The target is a phage protein from bacteria.

Target sequence: MLDPRECILYSGGAAGTETCFGATAEAYGLQEVNYSFEGHQVERMRGVRVLTSEELALKDVSLTYVSRLMNRQYTRAPLFRKVLQSICWQVSSGHEVFVVGEVMEDGTVKGGTGWGAEFAKICNKPLFVFDQVKNGWFRWEQDAWLPEAAPRITHRHFTATGTRFIEDSGKAAIEALFARSFSR

Starting binder: KKKLNEGEYEDLKEEVEYAYEYYKGNGAEILLSIFPEDVKKEVEKAIKEGKATIEELLEIRKKQYS

Backbone model:
């Protein structure tokens, strides 16, 4: 079992999922890195790393590629480009990726969170999504979402992101994930 | 003019909902920032007239995909 004091959660401090992950990580004694940027609306400041416009722009090539893979347009709204770029920094930093959201019919995850999930797929990182509609965890493996009963955090450096509209089921899933992964 | 797929629609909706929620507490600046310059006056007018619903704003925002 991992020592929580040696673990780092990489996230973004946004309302909902990321705040829930961050608060849970803090309660277990994990370190956090929360990537942000000037003008970002965040709830959580613990471990904040403010990215410059130049650092954010390093993810443009990756997001252009993800746009093609997802068959979605890379937003022209400057604020939301920075949100997506920041999420890619989160995913790049962790060796394992946990998401709370909704898997859509085309296999991509709904919303901006889905850009991060898709980036994780092309980085060939372990990827788990708690689908709040289906009320269960899924693991991405060989171009498919497979039901996963009880995932564990198995890497000291891991990424978490997800919907701002977290529900009680998502909150409970996060708490259970940490309880399975760490001794308290 | 390209039709929005489901994922594009949900991305756009998320942007509008976020901006609209922030607008309710802070004024119009964030809401206007997600619209291109050529439709910002239309959005400002809708806000002034009390017609800036999420649905109306989404229709205006969808113009960027055409």
């Amino acid at each position: 079992m991992l020592d929580p004091r040696e673990c780092i959660l990489y996230s973004g401090g946004a309302a909902g999922t990321e705040t829930c992950f961050g608060a849970t990580a803090e309660a277990y004694g994990l370190q956090e890195v929360n990537y942000s940027f000037e003008g970002h609306q965040v709830e959580r400041m613990r471990g904040v790393r403010v990215l410059t416009s130049e650092e954010l722009a390093l993810k443009d090539v990756s997001l252009t590629y993800v746009s093609r893979l997802m068959n979605r347009q890379y937003t022209r709204a400057p604020l939301f480009r920075k949100v997506l770029q920041s999420i890619c920094w989160q995913v790049s930093s962790g060796h394992e990726v946990f998401v709370v959201g909704e898997v859509m019919e085309d296999g991509t995850v709904k919303g901006g969170t889905g850009w991060g999930a898709e980036f994780a797929k092309i980085c060939n990182k372990p990827l788990f999504v708690f689908d709040q509609v289906k009320n269960g965890w899924f693991r991405w493996e060989q171009d498919a979402w497979l039901p996963e009963a009880a995932p564990r955090i198995t890497h000291r450096h891991f990424t978490a992101t997800g919907t701002r509209f977290i529900e009680d089921s998502g909150k409970a899933a996060i708490e259970a994930l940490f309880a399975r992964s760490f001794s308290r | 003019k390209k039709k929005l797929n489901e994922g594009e629609y949900e991305d756009l909706k998320e942007e509008v909902e976020y901006a609209y929620e922030y607008y309710k507490g802070n004024g119009a600046e964030i809401l206007l920032s997600i619209f291109p310059e050529d439709v910002k006056k239309e959005v400002e007018k809708a806000i002034k007239e009390g017609k800036a619903t999420i649905e109306e704003l989404l229709e205006i925002r969808k113009k960027q995909y055409s």

All structures and binding effects here are computed predictions, not laboratory measurements.

## Design 1

Problem: The binder's Tyr18 packs against the target's Gln41, Phe80 and Arg164, and its Tyr22 against Gln41. Is Tyr18Ile + Tyr22Asn predicted to improve or worsen binding?

Solution: It worsens it sharply, leaving no reliable pose. Removing both rings from the first helix may cost too much contact surface. The starting binder remains the working design.

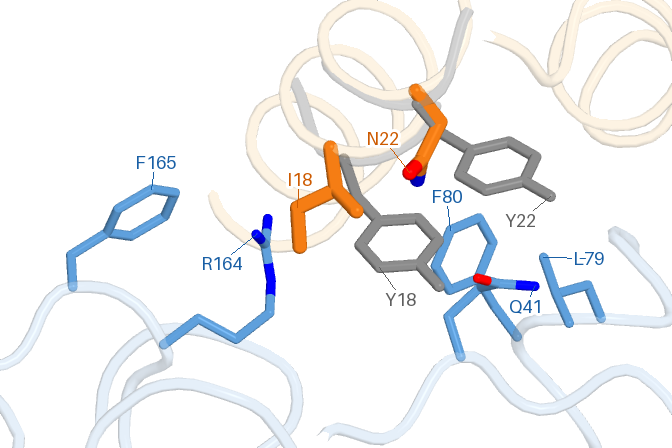
Tyr18Ile + Tyr22Asn overlaid on the earlier pose near Gln41 and Phe80, with old side chains gray, new ones orange and target residues blue. Only one of the repeated predictions is pictured each time, with dashes for its possible hydrogen bonds; the text follows the consensus of the predictions, so the two can differ.

## Design 2

Problem: Glu8 rests on the target's Arg72 and hydrogen-bonds to Gln73's backbone; Ala46, in the binder's third helix, has no steady contact. Would you expect Glu8Asp + Ala46Leu to loosen the hold?

Solution: No, the predicted hold tightens, and both swaps carry forward. Asp8 keeps the same partners and Leu46 gains none, so contacts don't explain the gain.

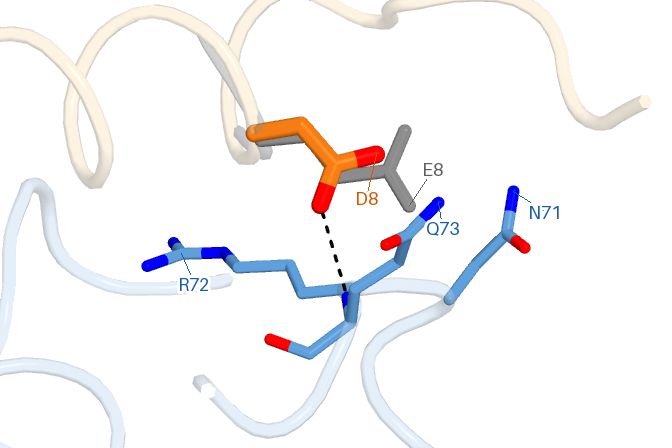
Glu8Asp beside the target's Arg72 and Gln73.

## Design 3

Problem: Asp11 forms a salt bridge with the target's Arg72 and a hydrogen bond with Trp115, while Tyr22 lies against Gln41. Does Asp11Glu + Tyr22Trp strengthen or weaken the modelled complex?

Solution: It weakens it greatly, and no convincing pose emerges. Both side chains grow, so either may overfill its site.

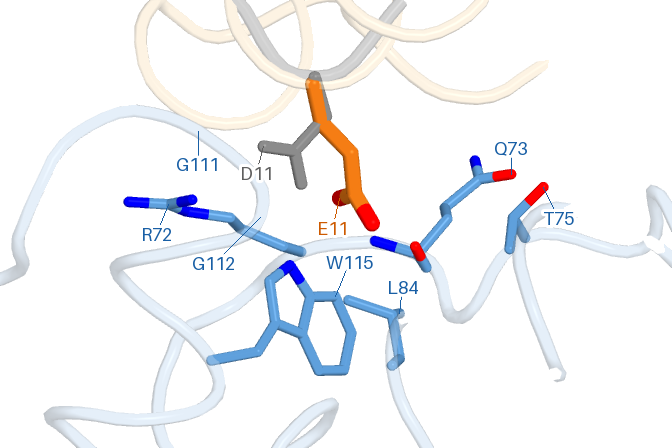
Asp11Glu overlaid on the earlier pose near the target's Arg72 and Trp115.

## Design 4

Problem: Glu15 hydrogen-bonds to the target's Thr75 and packs against Phe80; Arg61, in the binder's fourth helix, grazes Thr75. Is Glu15Asp + Arg61Lys a good or bad idea for binding?

Solution: A bad idea: predicted binding collapses. Aspartate keeps the charge but may be too short to reach Thr75, though Lys61 could also contribute.

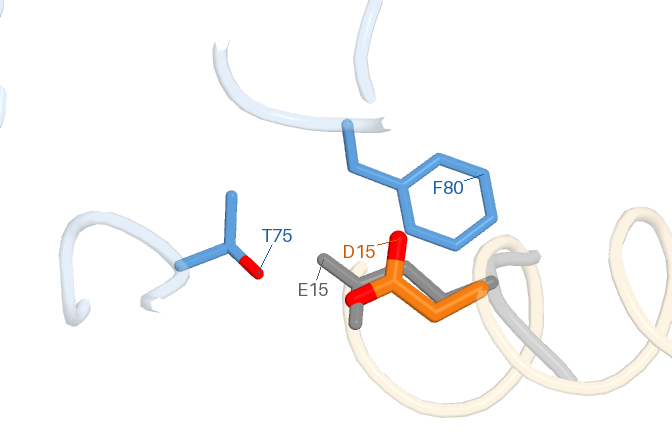
Glu15Asp overlaid on the earlier pose near the target's Thr75 and Phe80.

## Design 5

Problem: Glu10 lies against the target's Lys110, and Glu15 meets Thr75 and Phe80. Does Glu10Lys + Glu15Leu improve or worsen predicted binding?

Solution: It worsens it severely, with no dependable pose. Lys10 may repel Lys110, and leucine's side chain cannot hydrogen-bond to Thr75.

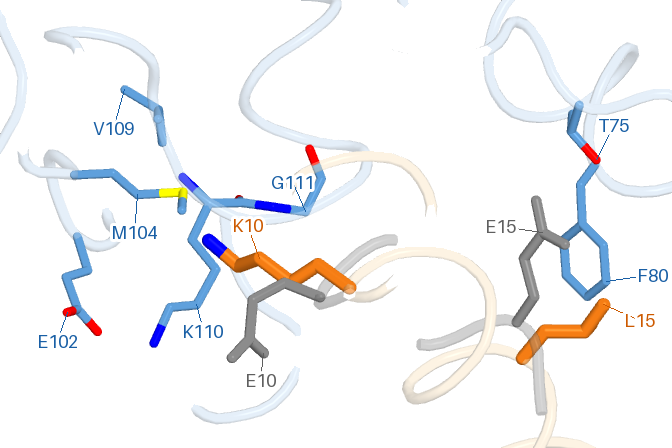
Glu10Lys + Glu15Leu overlaid on the earlier pose near the target's Lys110, Thr75 and Phe80.

## Design 6

Problem: Lys2, in the binder's opening loop, hydrogen-bonds to the target's Asn71 and leans on Gln73. Glu15 contacts Thr75 and Phe80. Would you expect Lys2Leu + Glu15Asp to loosen the hold?

Solution: Yes, the modelled hold loosens drastically. All three designs altering Glu15 have lost a credible pose, suggesting that its length and charge matter, although each includes another swap.

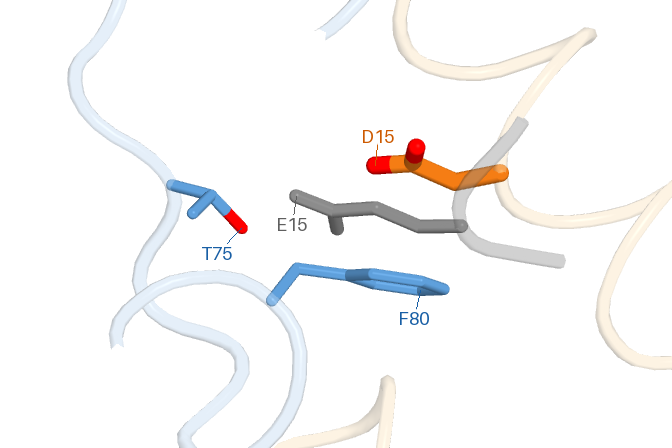
Glu15Asp beside the target's Thr75 and Phe80.

## Design 7

Problem: Lys2 contacts the target's Asn71 and Gln73, and Glu10 contacts Lys110. Does Lys2Tyr + Glu10Lys strengthen or weaken the predicted complex?

Solution: It weakens it so much that the pose becomes uncertain. Repulsion between Lys10 and Lys110 is again plausible, but Tyr2 cannot be cleared.

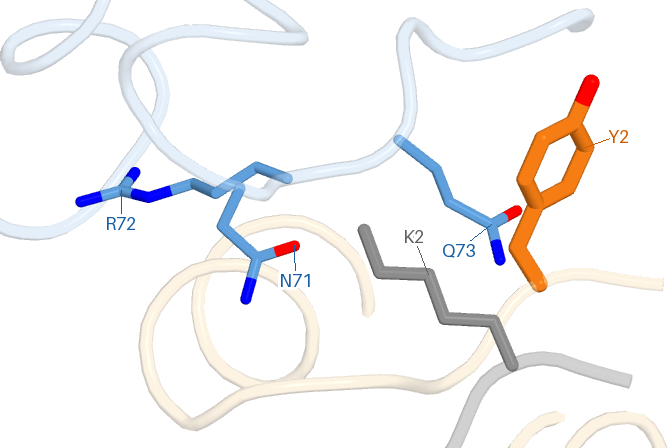
Lys2Tyr overlaid on the earlier pose near the target's Asn71 and Gln73.

## Design 8

Problem: Tyr18 now sits against the target's Leu79 and Phe80, while the binder's loop residue Pro36 has no regular partner. Tyr18Leu + Pro36Glu: good or bad for binding?

Solution: Good: predicted affinity rises, and both swaps join the working design. Leu18 packs against Phe80 and Arg164, and Glu36 brushes the target's Arg76. The binder's Asp11 and Glu14 gain contact with Phe80, which Ile34 loses, and Glu15 reaches Ala77. Compact leucine may let the helix settle better, though Glu36 could share the credit.

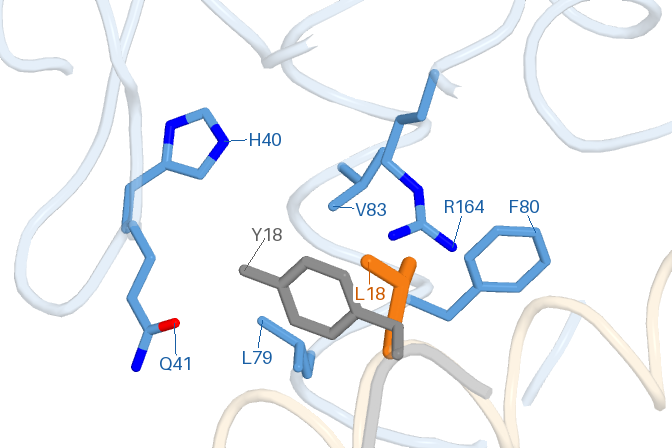
Tyr18Leu among the target's Leu79, Phe80 and Arg164.

## Design 9

Problem: Gly25, in the first helix, makes no lasting contact, and Tyr65, in the binder's tail, skims the target's Gln73. Is Gly25Lys + Tyr65Phe predicted to improve or worsen binding?

Solution: It improves it, and both swaps are kept. Phe65 packs against Gln73, Lys25 grazes the target's Gln41, and Lys2 picks up Arg72. Losing the hydroxyl may seat the ring better, and replacing glycine may steady the helix.

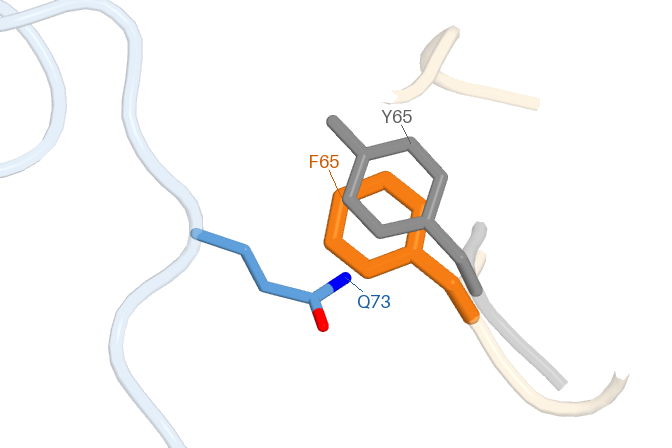
Tyr65Phe beside the target's Gln73.

## Design 10

Problem: Lys2 hydrogen-bonds to the backbone of the target's Asn71 and packs against Asn71 and Arg72; Lys24 has no steady partner. Would you expect Lys2Arg + Lys24Leu to loosen the hold?

Solution: No, the predicted hold is about the same, so neither swap is kept. Arg2 adds a hydrogen bond to Asn71, perhaps offset by Asp8 losing its packing against Arg72. Leu24 finds no partner.

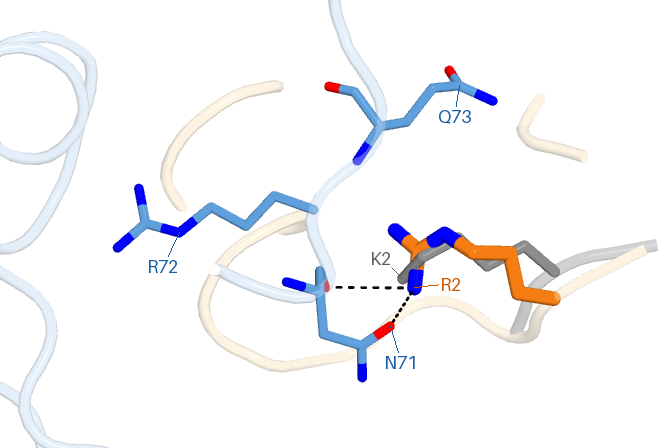
Lys2Arg beside the target's Asn71 and Arg72.

## Design 11

Problem: Leu18 nestles against the target's Phe80 and Arg164; Ser33, in the binder's second helix, grazes Pro78. Does Leu18Tyr + Ser33Asp strengthen or weaken the computed complex?

Solution: It weakens it. Tyr18 hydrogen-bonds to Gln41's backbone and packs against Gln41, Leu79 and Phe80, while Asp33 brushes Ala77 and Pro78. But Lys2, Asp11 and Glu15 each lose a contact, suggesting that the ring displaces the helix.

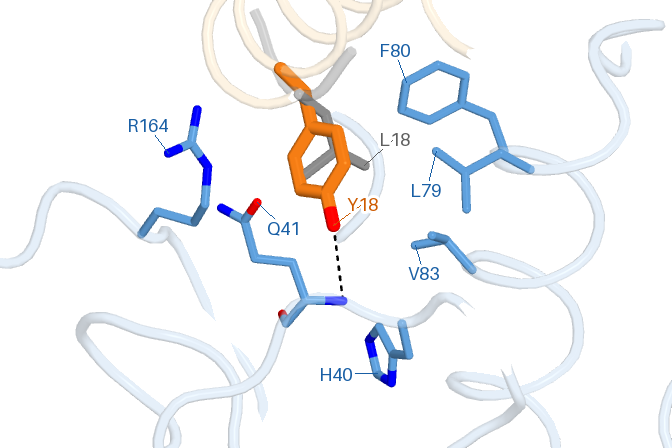
Leu18Tyr among the target's Gln41, Leu79 and Phe80.

## Design 12

Problem: Asn5, in the opening loop, hydrogen-bonds to the backbone of the target's Asn71, and Leu18 contacts Phe80 and Arg164. Is Asn5Asp + Leu18Lys a good or bad idea?

Solution: A bad one: predicted binding plunges, with no trustworthy pose. Lys18 would bring positive charge to a greasy patch beside Arg164, and Asp5 may forfeit the backbone bond.

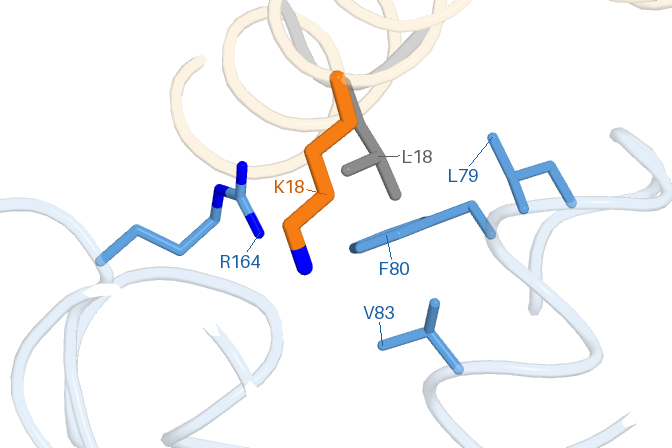
Leu18Lys overlaid on the earlier pose near the target's Phe80 and Arg164.

## Design 13

Problem: Arg61 and Gln64, in the fourth helix, currently have no steady target contacts. Does Arg61Tyr + Gln64Glu improve or worsen predicted binding?

Solution: Neither, so the working design stands. Glu64 forms a salt bridge with the target's Arg76, which Tyr61, Ile34 and Phe65 also reach. Packing lost by Lys2 and Glu15 may cancel those gains.

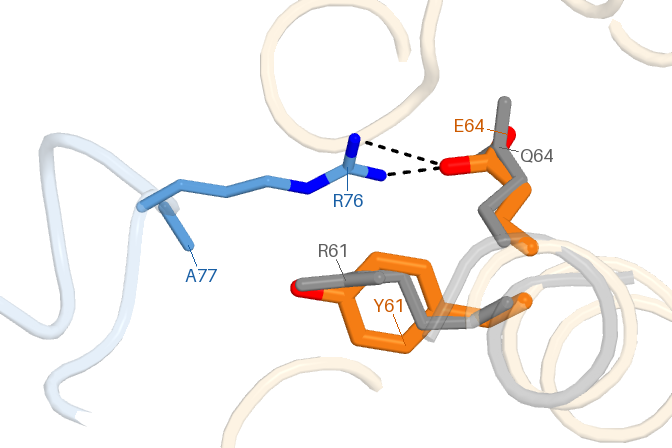
Arg61Tyr + Gln64Glu beside the target's Arg76 and Ala77.

## Design 14

Problem: Lys2 and Asn5 both hydrogen-bond to the backbone of the target's Asn71. Would you expect Lys2Arg + Asn5Thr to loosen the hold?

Solution: No, the modelled hold hardly changes, and the swaps are dropped. Thr5 only brushes Asn71, and Arg2 repeats its earlier trade. Asn5's bond appears dispensable, at least alongside Arg2.

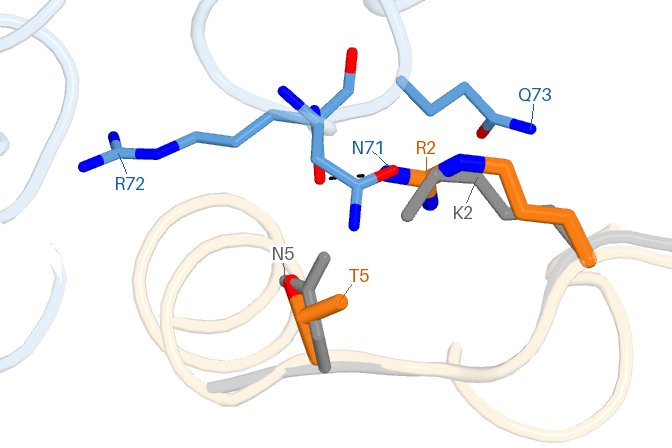
Lys2Arg + Asn5Thr beside the target's Asn71 and Arg72.

## Design 15

Problem: Lys2 contacts the target's Asn71 and Arg72, and Glu6, early in the first helix, rests on Met104. Does Lys2Arg + Glu6Lys strengthen or weaken the predicted complex?

Solution: It does neither, and nothing carries forward. Arg2 behaves as before and Lys6 only skims Met104, suggesting that this contact contributes little.

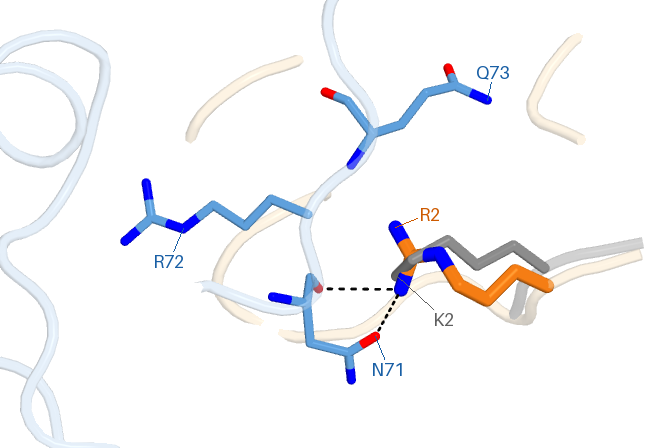
Lys2Arg near the target's Asn71, Arg72 and Gln73.

## Design 16

Problem: Lys2 meets the target's Asn71 and Arg72, while Asn26, far along the first helix, grazes Gln41. Lys2Asp + Asn26Asp: good or bad for binding?

Solution: Neither, really. Predicted binding holds steady and the working design stays. Asp2 loses its contacts, while Asp26 hydrogen-bonds to Gln41. Either the two balance or neither matters much.

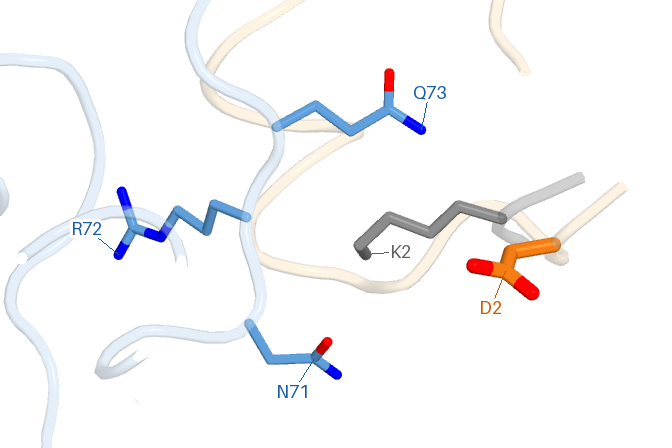
Lys2Asp near the target's Asn71 and Arg72.

## Design 17

Problem: Glu14 packs against the target's Phe80 and hydrogen-bonds to Gly112's backbone. Tyr22 lies against His40, Gln41 and Leu79 and bonds to Gln41's backbone. Is Glu14Gly + Tyr22Ile predicted to improve or worsen binding?

Solution: It worsens it dramatically, leaving no reliable pose. Neither replacement can make those side-chain hydrogen bonds, and glycine may also destabilize the helix.

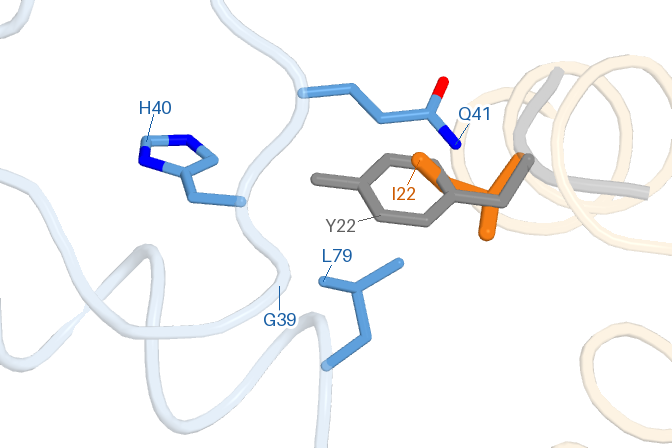
Tyr22Ile overlaid on the earlier pose near the target's His40, Gln41 and Leu79.

## Design 18

Problem: Leu18 packs against the target's Phe80 and Arg164, and Phe65 against Gln73. Would you expect Leu18Met + Phe65Tyr to loosen the hold?

Solution: Yes, the predicted hold loosens. Met18 trades Arg164 for Val83, Tyr65 still meets Gln73, and Lys2 loses Arg72. Flexible methionine may fit less snugly, or the restored hydroxyl may be unfavorable.

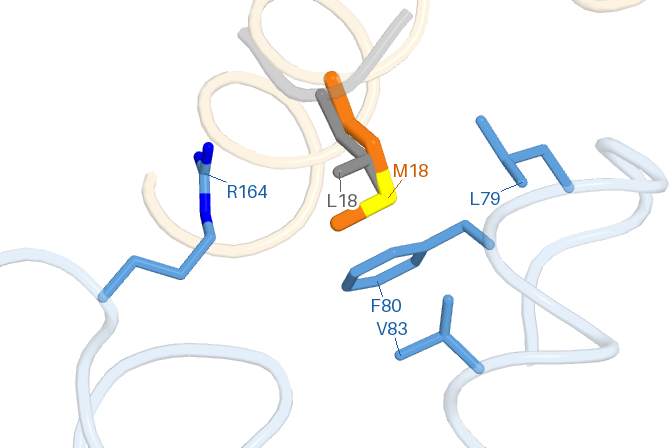
Leu18Met among the target's Phe80, Val83 and Arg164.

## What the predictions favor

Design 9 is best overall, with far better predicted binding than the start and a confidently modelled interface. It carries Glu8Asp + Tyr18Leu + Gly25Lys + Pro36Glu + Ala46Leu + Tyr65Phe.

Final binder: KKKLNEGDYEDLKEEVELAYEYYKKNGAEILLSIFEEDVKKEVEKLIKEGKATIEELLEIRKKQFS

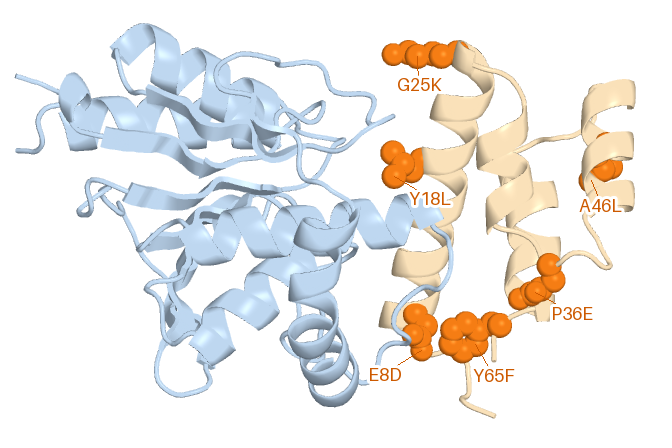
The final complex, with the target pale blue, the binder pale orange and changed side chains as orange spheres.

Every swap came paired, so individual preferences are inferences. The binder's first helix carries the interface, and the predictions favor acidic residues along it: Asp8 and Asp11 at the target's Arg72, Glu10 at Lys110, Glu14 at Gly112's backbone and Glu15 at Thr75. Further along, they favor leucine at 18 against the target's Phe80 and tyrosine at 22 against His40, Gln41 and Leu79. In the tail, phenylalanine at 65 suits the target's Gln73.

Binder positions 2, 5, 6, 24, 26, 61 and 64 tolerate at least some changes. The predictions argue against positive charge at 10 or 18, isoleucine at 18, and replacing Asp11, Glu14, Glu15 or Tyr22; where tried, even similar side chains appear only in designs that lose their modelled pose.